Student: Which surface of the target does the binder cover?

Tutor: Mostly a face of beta strands, where aromatic side chains lie among serines and threonines. The target is a lactococcin 972 family bacteriocin from Streptomycetaceae, and the design is a 63-residue minibinder. All structures here are modeled, and every verdict on binding is a prediction, not a measurement.

Student: Here is the target sequence: MAAASLAGISVVGISGTAHAGTTGSVSISVPGCIGHLNLAPNWAYGHLDSYTTTCWLTVFDRNDQTGKVSSQTISYGPGGSGDTGQFYHDSVVHAVAMAISNGSQSNDTAWYH

And the starting binder, our first baseline: QENFKYDPDIKYDPVETFEDPDAIIHIYKYVAKDKDGKPERRIVVFLFNKKTGKLFAFTFVAN

Folding the sequences together gives this model.
Amino acid sequence: MAAASLAGISVVGISGTAHAGTTGSVSISVPGCIGHLNLAPNWAYGHLDSYTTTCWLTVFDRNDQTGKVSSQTISYGPGGSGDTGQFYHDSVVHAVAMAISNGSQSNDTAWYH
Amino acid sequence: QENFKYDPDIKYDPVETFEDPDAIIHIYKYVAKDKDGKPERRIVVFLFNKKTGKLFAFTFVAN
């Protein structure tokens, strides 16, 4: 079983760049909290900086074919910071978004493919 | 200022439950009607105080 002749072409042509999503960094804040949604072509993650209060940050993944939503929340008290895990996104099926709260105020991003 | 109004006819589908020392966070997705009566997908993030059990914050995420 040596299907190796197609492996390099199929993997390269399908996985890396076929449906590359938006790239960049989007920042949102509420008093005492700053969140960054960091977008690479096919993955994303959130970064939370907590300054003066406890902060909660959630990154969402939405599958636009099925309607399934998944998410990961992290939290930090004053002076803390950290990252979520990575979420897949692309230009077609999976979008990501992020929300932030300080316990009384909230903010959120748009959805990004 | 966020105003949450409960609607018992909405079916809230769970997405995540997260807990830290002071709060329990429940995240749901659901479908609601917009101002024009059209179905719109929504996500809500609820923050509950663990000691009192009371909702103290929430976030709506537009879909």
């Amino acid at each position: 079983m040596a299907a190796a002749s197609l492996a390099g072409i199929s993997v390269v042509g399908i996985s890396g760049t076929a449906h590359a999503g938006t790239t960049g960094s989007v920042s949102i804040s509420v008093p005492g909290c700053i969140g960054h949604l960091n977008l690479a072509p096919n993955w994303a993650y959130g970064h939370l900086d907590s300054y003066t209060t406890t902060c909660w940050l959630t990154v969402f993944d939405r599958n636009d074919q099925t309607g399934k939503v998944s998410s990961q929340t992290i939290s930090y008290g004053p002076g803390g910071s950290g990252d979520t895990g990575q979420f897949y996104h692309d230009s077609v099926v999976h979008a990501v978004a992020m929300a932030i709260s300080n316990g009384s105020q909230s903010n959120d991003t748009a959805w990004y493919h | 200022q966020e105003n949450f109004k409960y609607d018992p006819d909405i079916k809230y589908d769970p997405v995540e439950t997260f807990e830290d020392p002071d709060a329990i966070i429940h995240i749901y997705k659901y479908v609601a009607k917009d101002k024009d009566g059209k179905p719109e997908r929504r996500i809500v993030v609820f923050l509950f105080n663990k000691k009192t059990g009371k909702l103290f914050a929430f976030t709506f995420v537009a879909n």

What does Thr59Ser+Ala62Leu do to the binder?

Tutor: It is computed to be strongly unfavorable. Binder Thr59 rests against target Ser106, whereas serine, a methyl group smaller, only grazes it. Leu62 keeps the backbone hydrogen bond to target Trp111. Farther away, binder Glu16 loses its bond to the backbone of target Thr73. The missing methyl may matter, but the swaps come together.

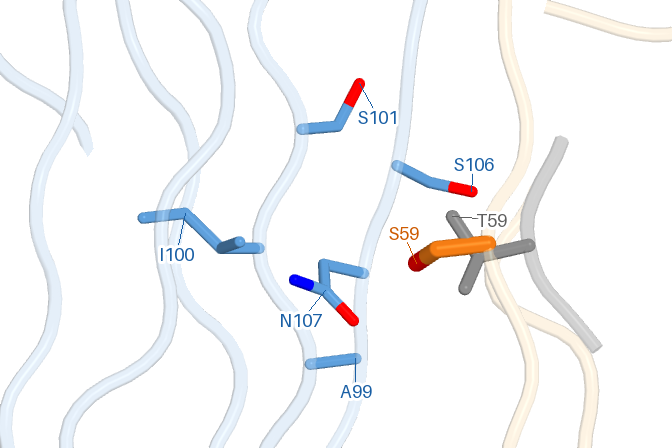
Thr59Ser near target Ala99, Ile100 and Ser106, with the old side chain gray, the new one orange and target residues blue. In every panel, a dashed line is a polar contact in that particular model; the discussion ignores those that don't recur across predictions.

Student: What about Val15Ile, in the first strand?

Tutor: That swap is computed to be favorable and becomes the baseline. Both side chains lie against target Val69 and Ser70. Isoleucine keeps the branching that suits a strand, and its extra carbon probably fills the same spot more fully.

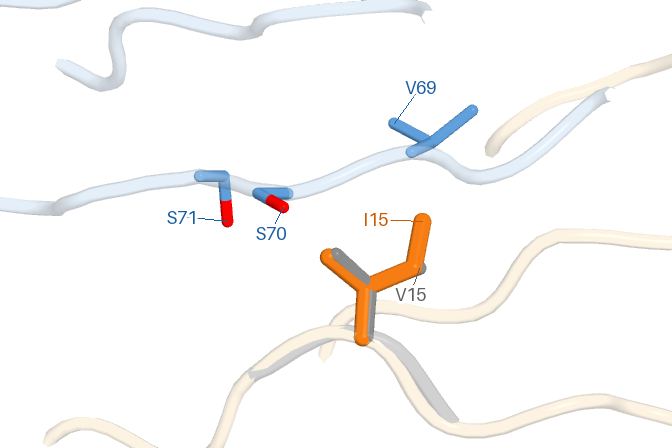
Val15Ile beside target Val69, Ser70 and Ser71.

Student: And Asn3Asp?

Tutor: It is computed to be neutral, so we keep Asn3. Neither residue makes lasting contact with the target from this loop, which likely leaves the new charge little to act on.

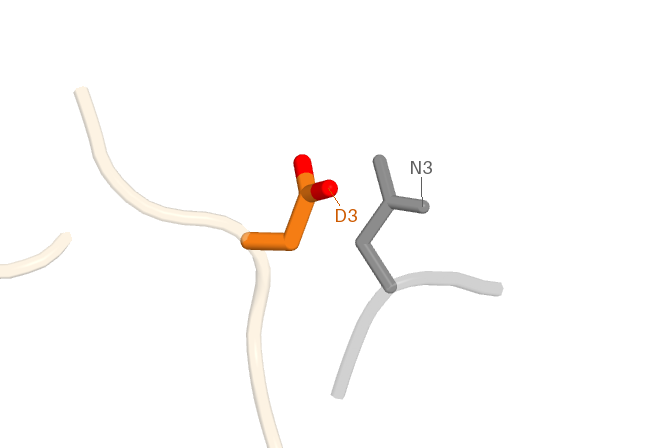
Asn3Asp, with no target residue near enough to draw.

Student: How does Ile15Phe+Asp22Thr fare?

Tutor: The pair is computed to be very unfavorable, and no reliable binding arrangement emerges. In the baseline, Ile15 sits on target Val69 and Ser70, while loop residue Asp22 skims target Thr54. A rigid ring may be too bulky at 15, though the loop swap could also be responsible.

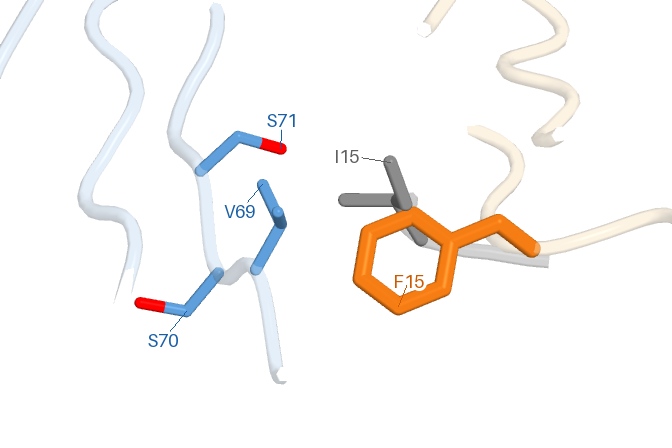
Ile15Phe with target Val69, Ser70 and Ser71.

Student: What happens with Arg41Lys?

Tutor: The computed effect is negligible, and Arg41 stays. It lies near target Arg62, positive against positive, while lysine has no steady partner. Easing that apparent repulsion brings no predicted gain, so it may cost little.

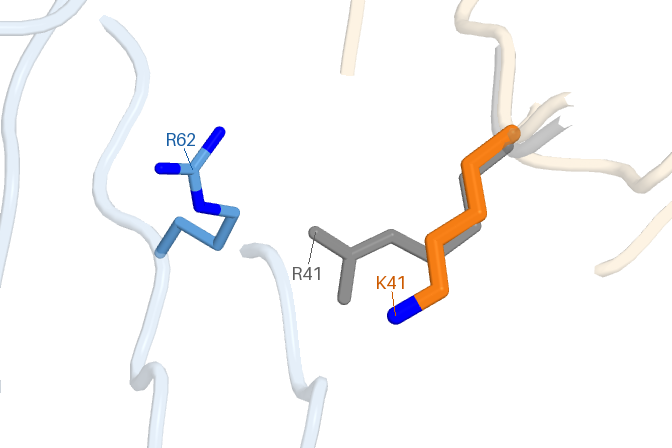
Arg41Lys and target Arg62.

Student: Take Glu16Val+Lys29Arg next.

Tutor: This candidate is computed to be strongly unfavorable, with no trustworthy placement on the target. Binder Glu16 hydrogen-bonds to target Ser71 and Thr73, and Lys29 leans on target Val69. Valine's side chain cannot hydrogen-bond, a plausible cause, although the bulkier tip of arginine may contribute.

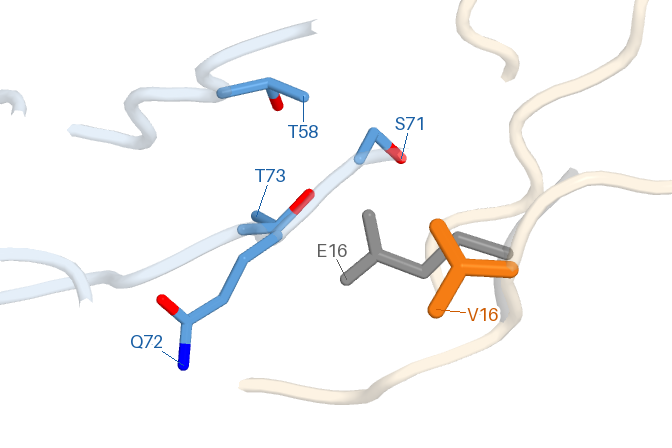
Glu16Val laid onto the baseline pose, by target Ser71, Gln72 and Thr73.

Student: What of Phe56Trp+Ala62Pro, both in the fourth strand?

Tutor: Together they are computed to be unfavorable. Binder Phe56 touches target Trp56 and Gly103; the new tryptophan instead meets target Ser104 and bonds to its backbone. Proline, which has no amide hydrogen, touches target Arg62 and Trp111 but loses the backbone bond to Trp111. Binder Ala57, Thr59 and Val61 also lose contacts, suggesting that the whole strand sits less well.

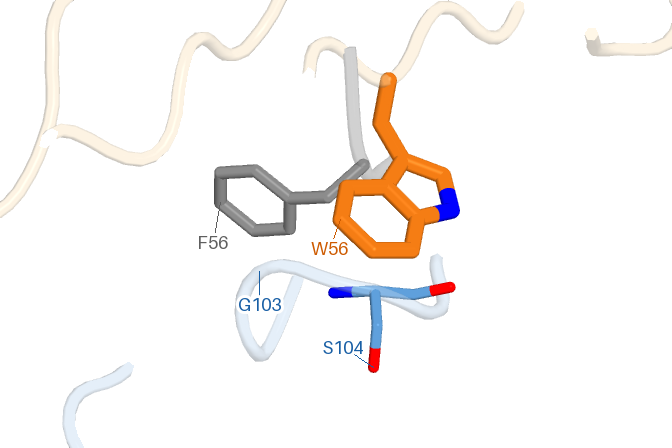
Phe56Trp near target Gly103 and Ser104.

Student: And Glu16Asp+Phe18Leu?

Tutor: Shrinking both is computed to be unfavorable. Aspartate keeps the charge but only brushes target Ser71, without glutamate's hydrogen bonds. Binder Phe18 spans target Thr73, Ile74 and Ser75, whereas leucine reaches just Thr73. Either loss along this target strand could explain the result.

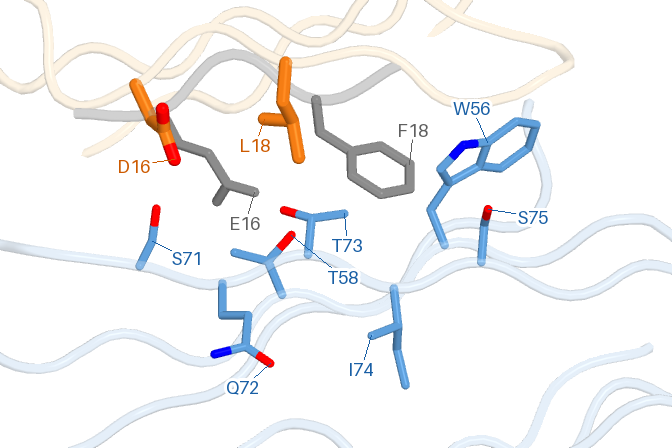
Glu16Asp+Phe18Leu along target Ser71 through Ser75.

Student: How about Ile25Lys+Val61Pro?

Tutor: That combination is computed to be severely unfavorable, and the complex cannot be modeled with confidence. Binder Ile25 rests on target Trp56, and Val61 on target Phe60. Lysine brings charge to a hydrophobic contact and proline tends to disrupt strands, so both are suspects.

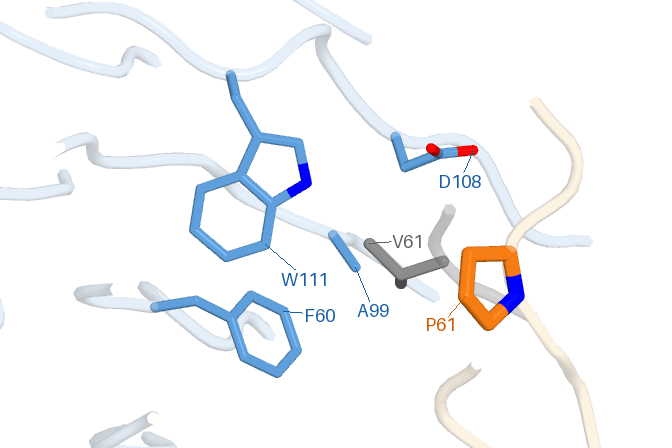
Val61Pro laid onto the baseline pose, near target Phe60, Ala99 and Trp111.

Student: What follows from Phe56Leu+Phe60Trp?

Tutor: The result is computed to be unfavorable. Binder Phe60 hardly reaches target Asp108, while tryptophan settles against target Phe60, Ala99 and Asp108. But Leu56 trades target Trp56 for Ser104, keeping Gly103, and binder Ala57, Thr59 and Val61 again lose their contacts. The big ring's new contacts apparently do not offset the losses along the strand.

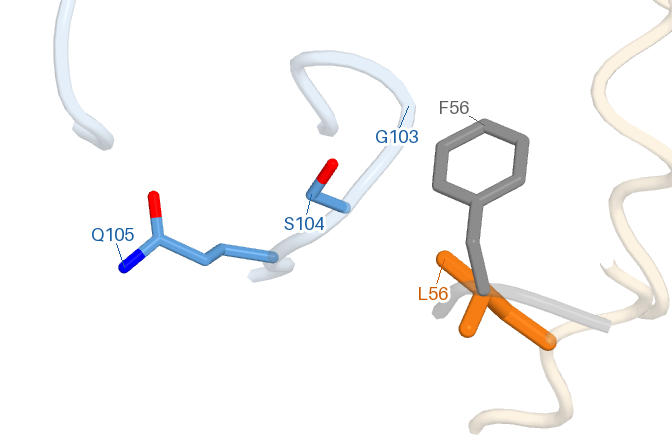
Phe56Leu beside target Gly103, Ser104 and Gln105.

Student: And Val61Met+Asn63Trp, at the binder's tail?

Tutor: They are computed to be neutral, leaving the baseline unchanged. Methionine keeps valine's contact with target Phe60 and adds Asp108 and Trp111. Trp63 retains the backbone bond to target Arg62 and spreads over Gly67, Val69 and Trp111. Meanwhile binder Phe56 leaves target Trp56. Touching more residues need not improve predicted binding.

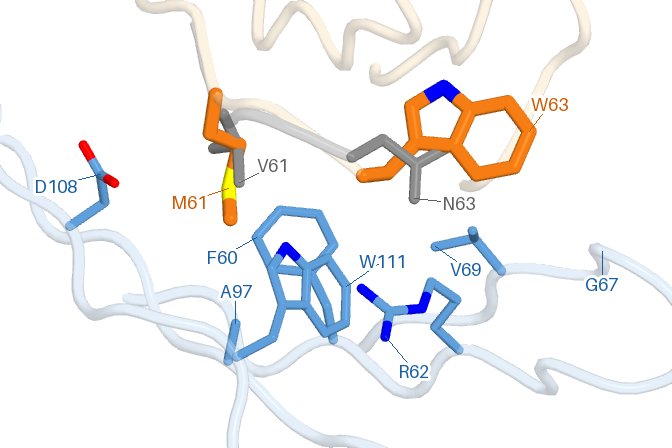
Val61Met+Asn63Trp among target Phe60, Arg62, Val69 and Trp111.

Student: What does Ala62Met do alone?

Tutor: It is computed to make no real difference, so alanine remains. Both residues bond to target Trp111 through the backbone, which probably explains why a longer side chain matters so little.

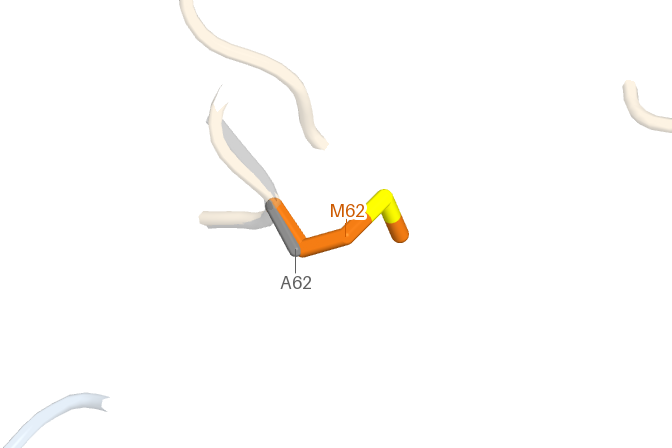
Ala62Met, with no target residue close enough to be shown.

Student: Then Thr59Ile+Ala62Lys?

Tutor: This pair is also computed to be neutral and is not kept. Ile59 holds threonine's contact with target Ser106 and adds Ala99 and Ser101, while Lys62 preserves the backbone bond to target Trp111. Tolerance at 62 hints that serine caused the trouble in Thr59Ser+Ala62Leu. Position 59 may need a branched side chain more than a hydroxyl.

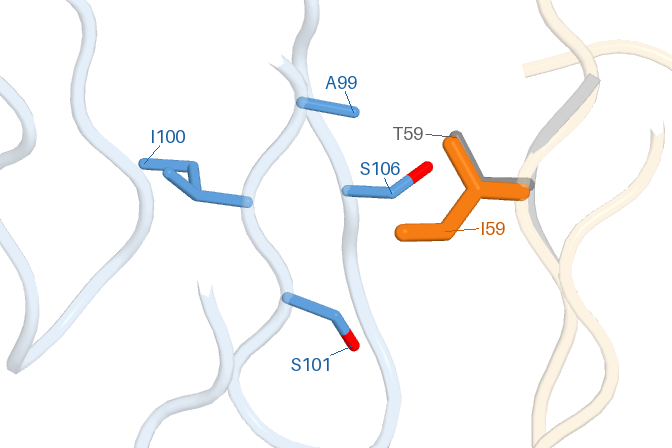
Thr59Ile by target Ala99, Ser101 and Ser106.

Student: How does Glu16Asn+Lys29Ser compare?

Tutor: It is computed to be about even with the baseline, which stands. Asparagine gives up target Thr73 but bonds to Ser71, including its backbone, and Ser29 lets go of target Val69. The binder shifts, bringing its Phe18 and Asp22 onto target Trp56. Hydrogen bonding at 16 may therefore matter more than charge, though the shift complicates the comparison.

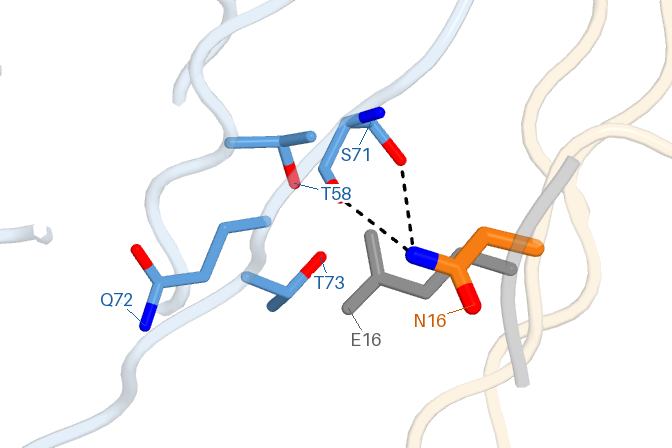
Glu16Asn near target Ser71, Gln72 and Thr73.

Student: What about Ile25Val+Phe60Met?

Tutor: These swaps are computed to be favorable, and both enter the baseline. Valine only grazes target Trp56, where isoleucine sat firmly, and Met60 skims target Asp108 as phenylalanine did. Binder Val45 gains contact with target Phe60. Slimmer side chains might let the sheets settle together, but the contacts do not clearly explain the gain or assign it to either swap.

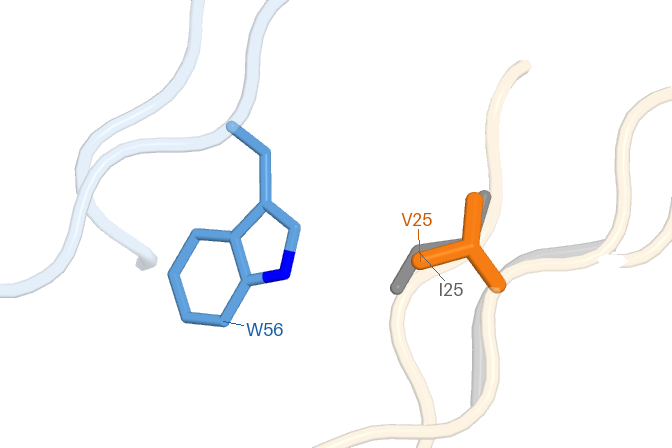
Ile25Val next to target Trp56.

Student: And Ala23Gly?

Tutor: The swap is computed to be neutral, so Ala23 stays. Without the methyl, glycine scarcely touches target Trp56. Binder Phe18 and Asp22 move onto that ring as binder Phe56 leaves it, perhaps balancing the loss.

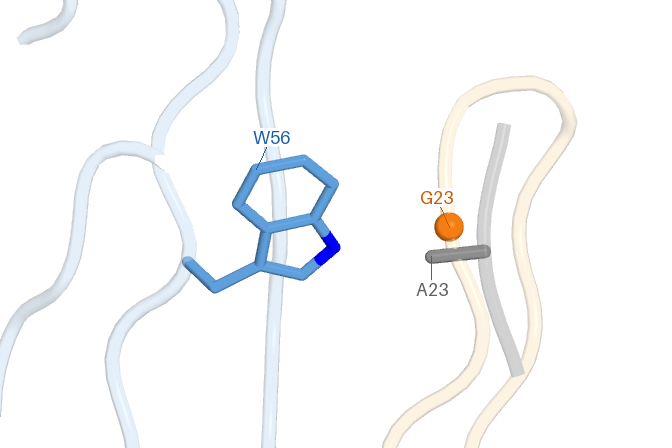
Ala23Gly next to target Trp56.

Student: Which design comes out best overall?

Tutor: The one carrying Val15Ile+Ile25Val+Phe60Met. It is computed to be much more favorable than the start, with a confidently modeled interface.

Its sequence is: QENFKYDPDIKYDPIETFEDPDAIVHIYKYVAKDKDGKPERRIVVFLFNKKTGKLFAFTMVAN

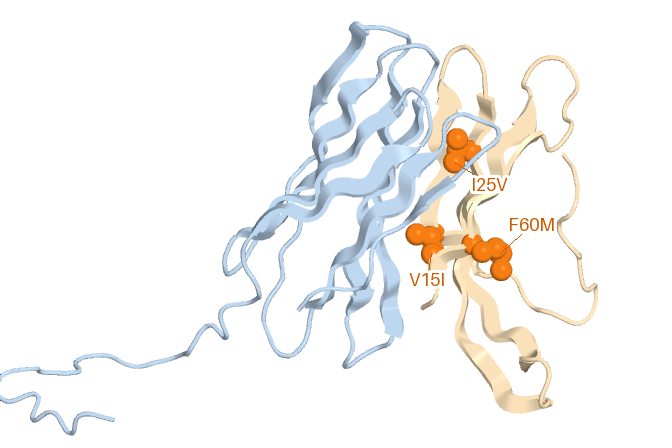
The final complex, with the target pale blue, the binder pale orange and side chains that differ from the start as orange spheres.

Student: So what does this target want from a binder?

Tutor: The predictions favor a hydrophobic sheet face bordered by hydrogen bonds. Along the target strand from Val69 to Ser75, they favor isoleucine at binder position 15, a hydrogen-bonding side chain such as glutamate at 16, and phenylalanine at 18. Binder Asp20 bonds to target Trp56 and Ser75.

In the middle, binder Ala23, Leu47 and Phe56 surround target Trp56, while Ile43, Val45 and Val61 cover target Phe60, though several of these are never varied. Valine at binder 25 with methionine at 60 is favored as a pair. Threonine or isoleucine suits 59, and 62 and 63 accept different side chains while their backbones bond to target Trp111 and Arg62.

The predictions discourage proline in the fourth strand, a ring at 15, valine or aspartate at 16, leucine at 18, lysine at 25, serine at 59 and replacing binder Phe56. Each warning comes from paired swaps, so none is pinned on a single residue.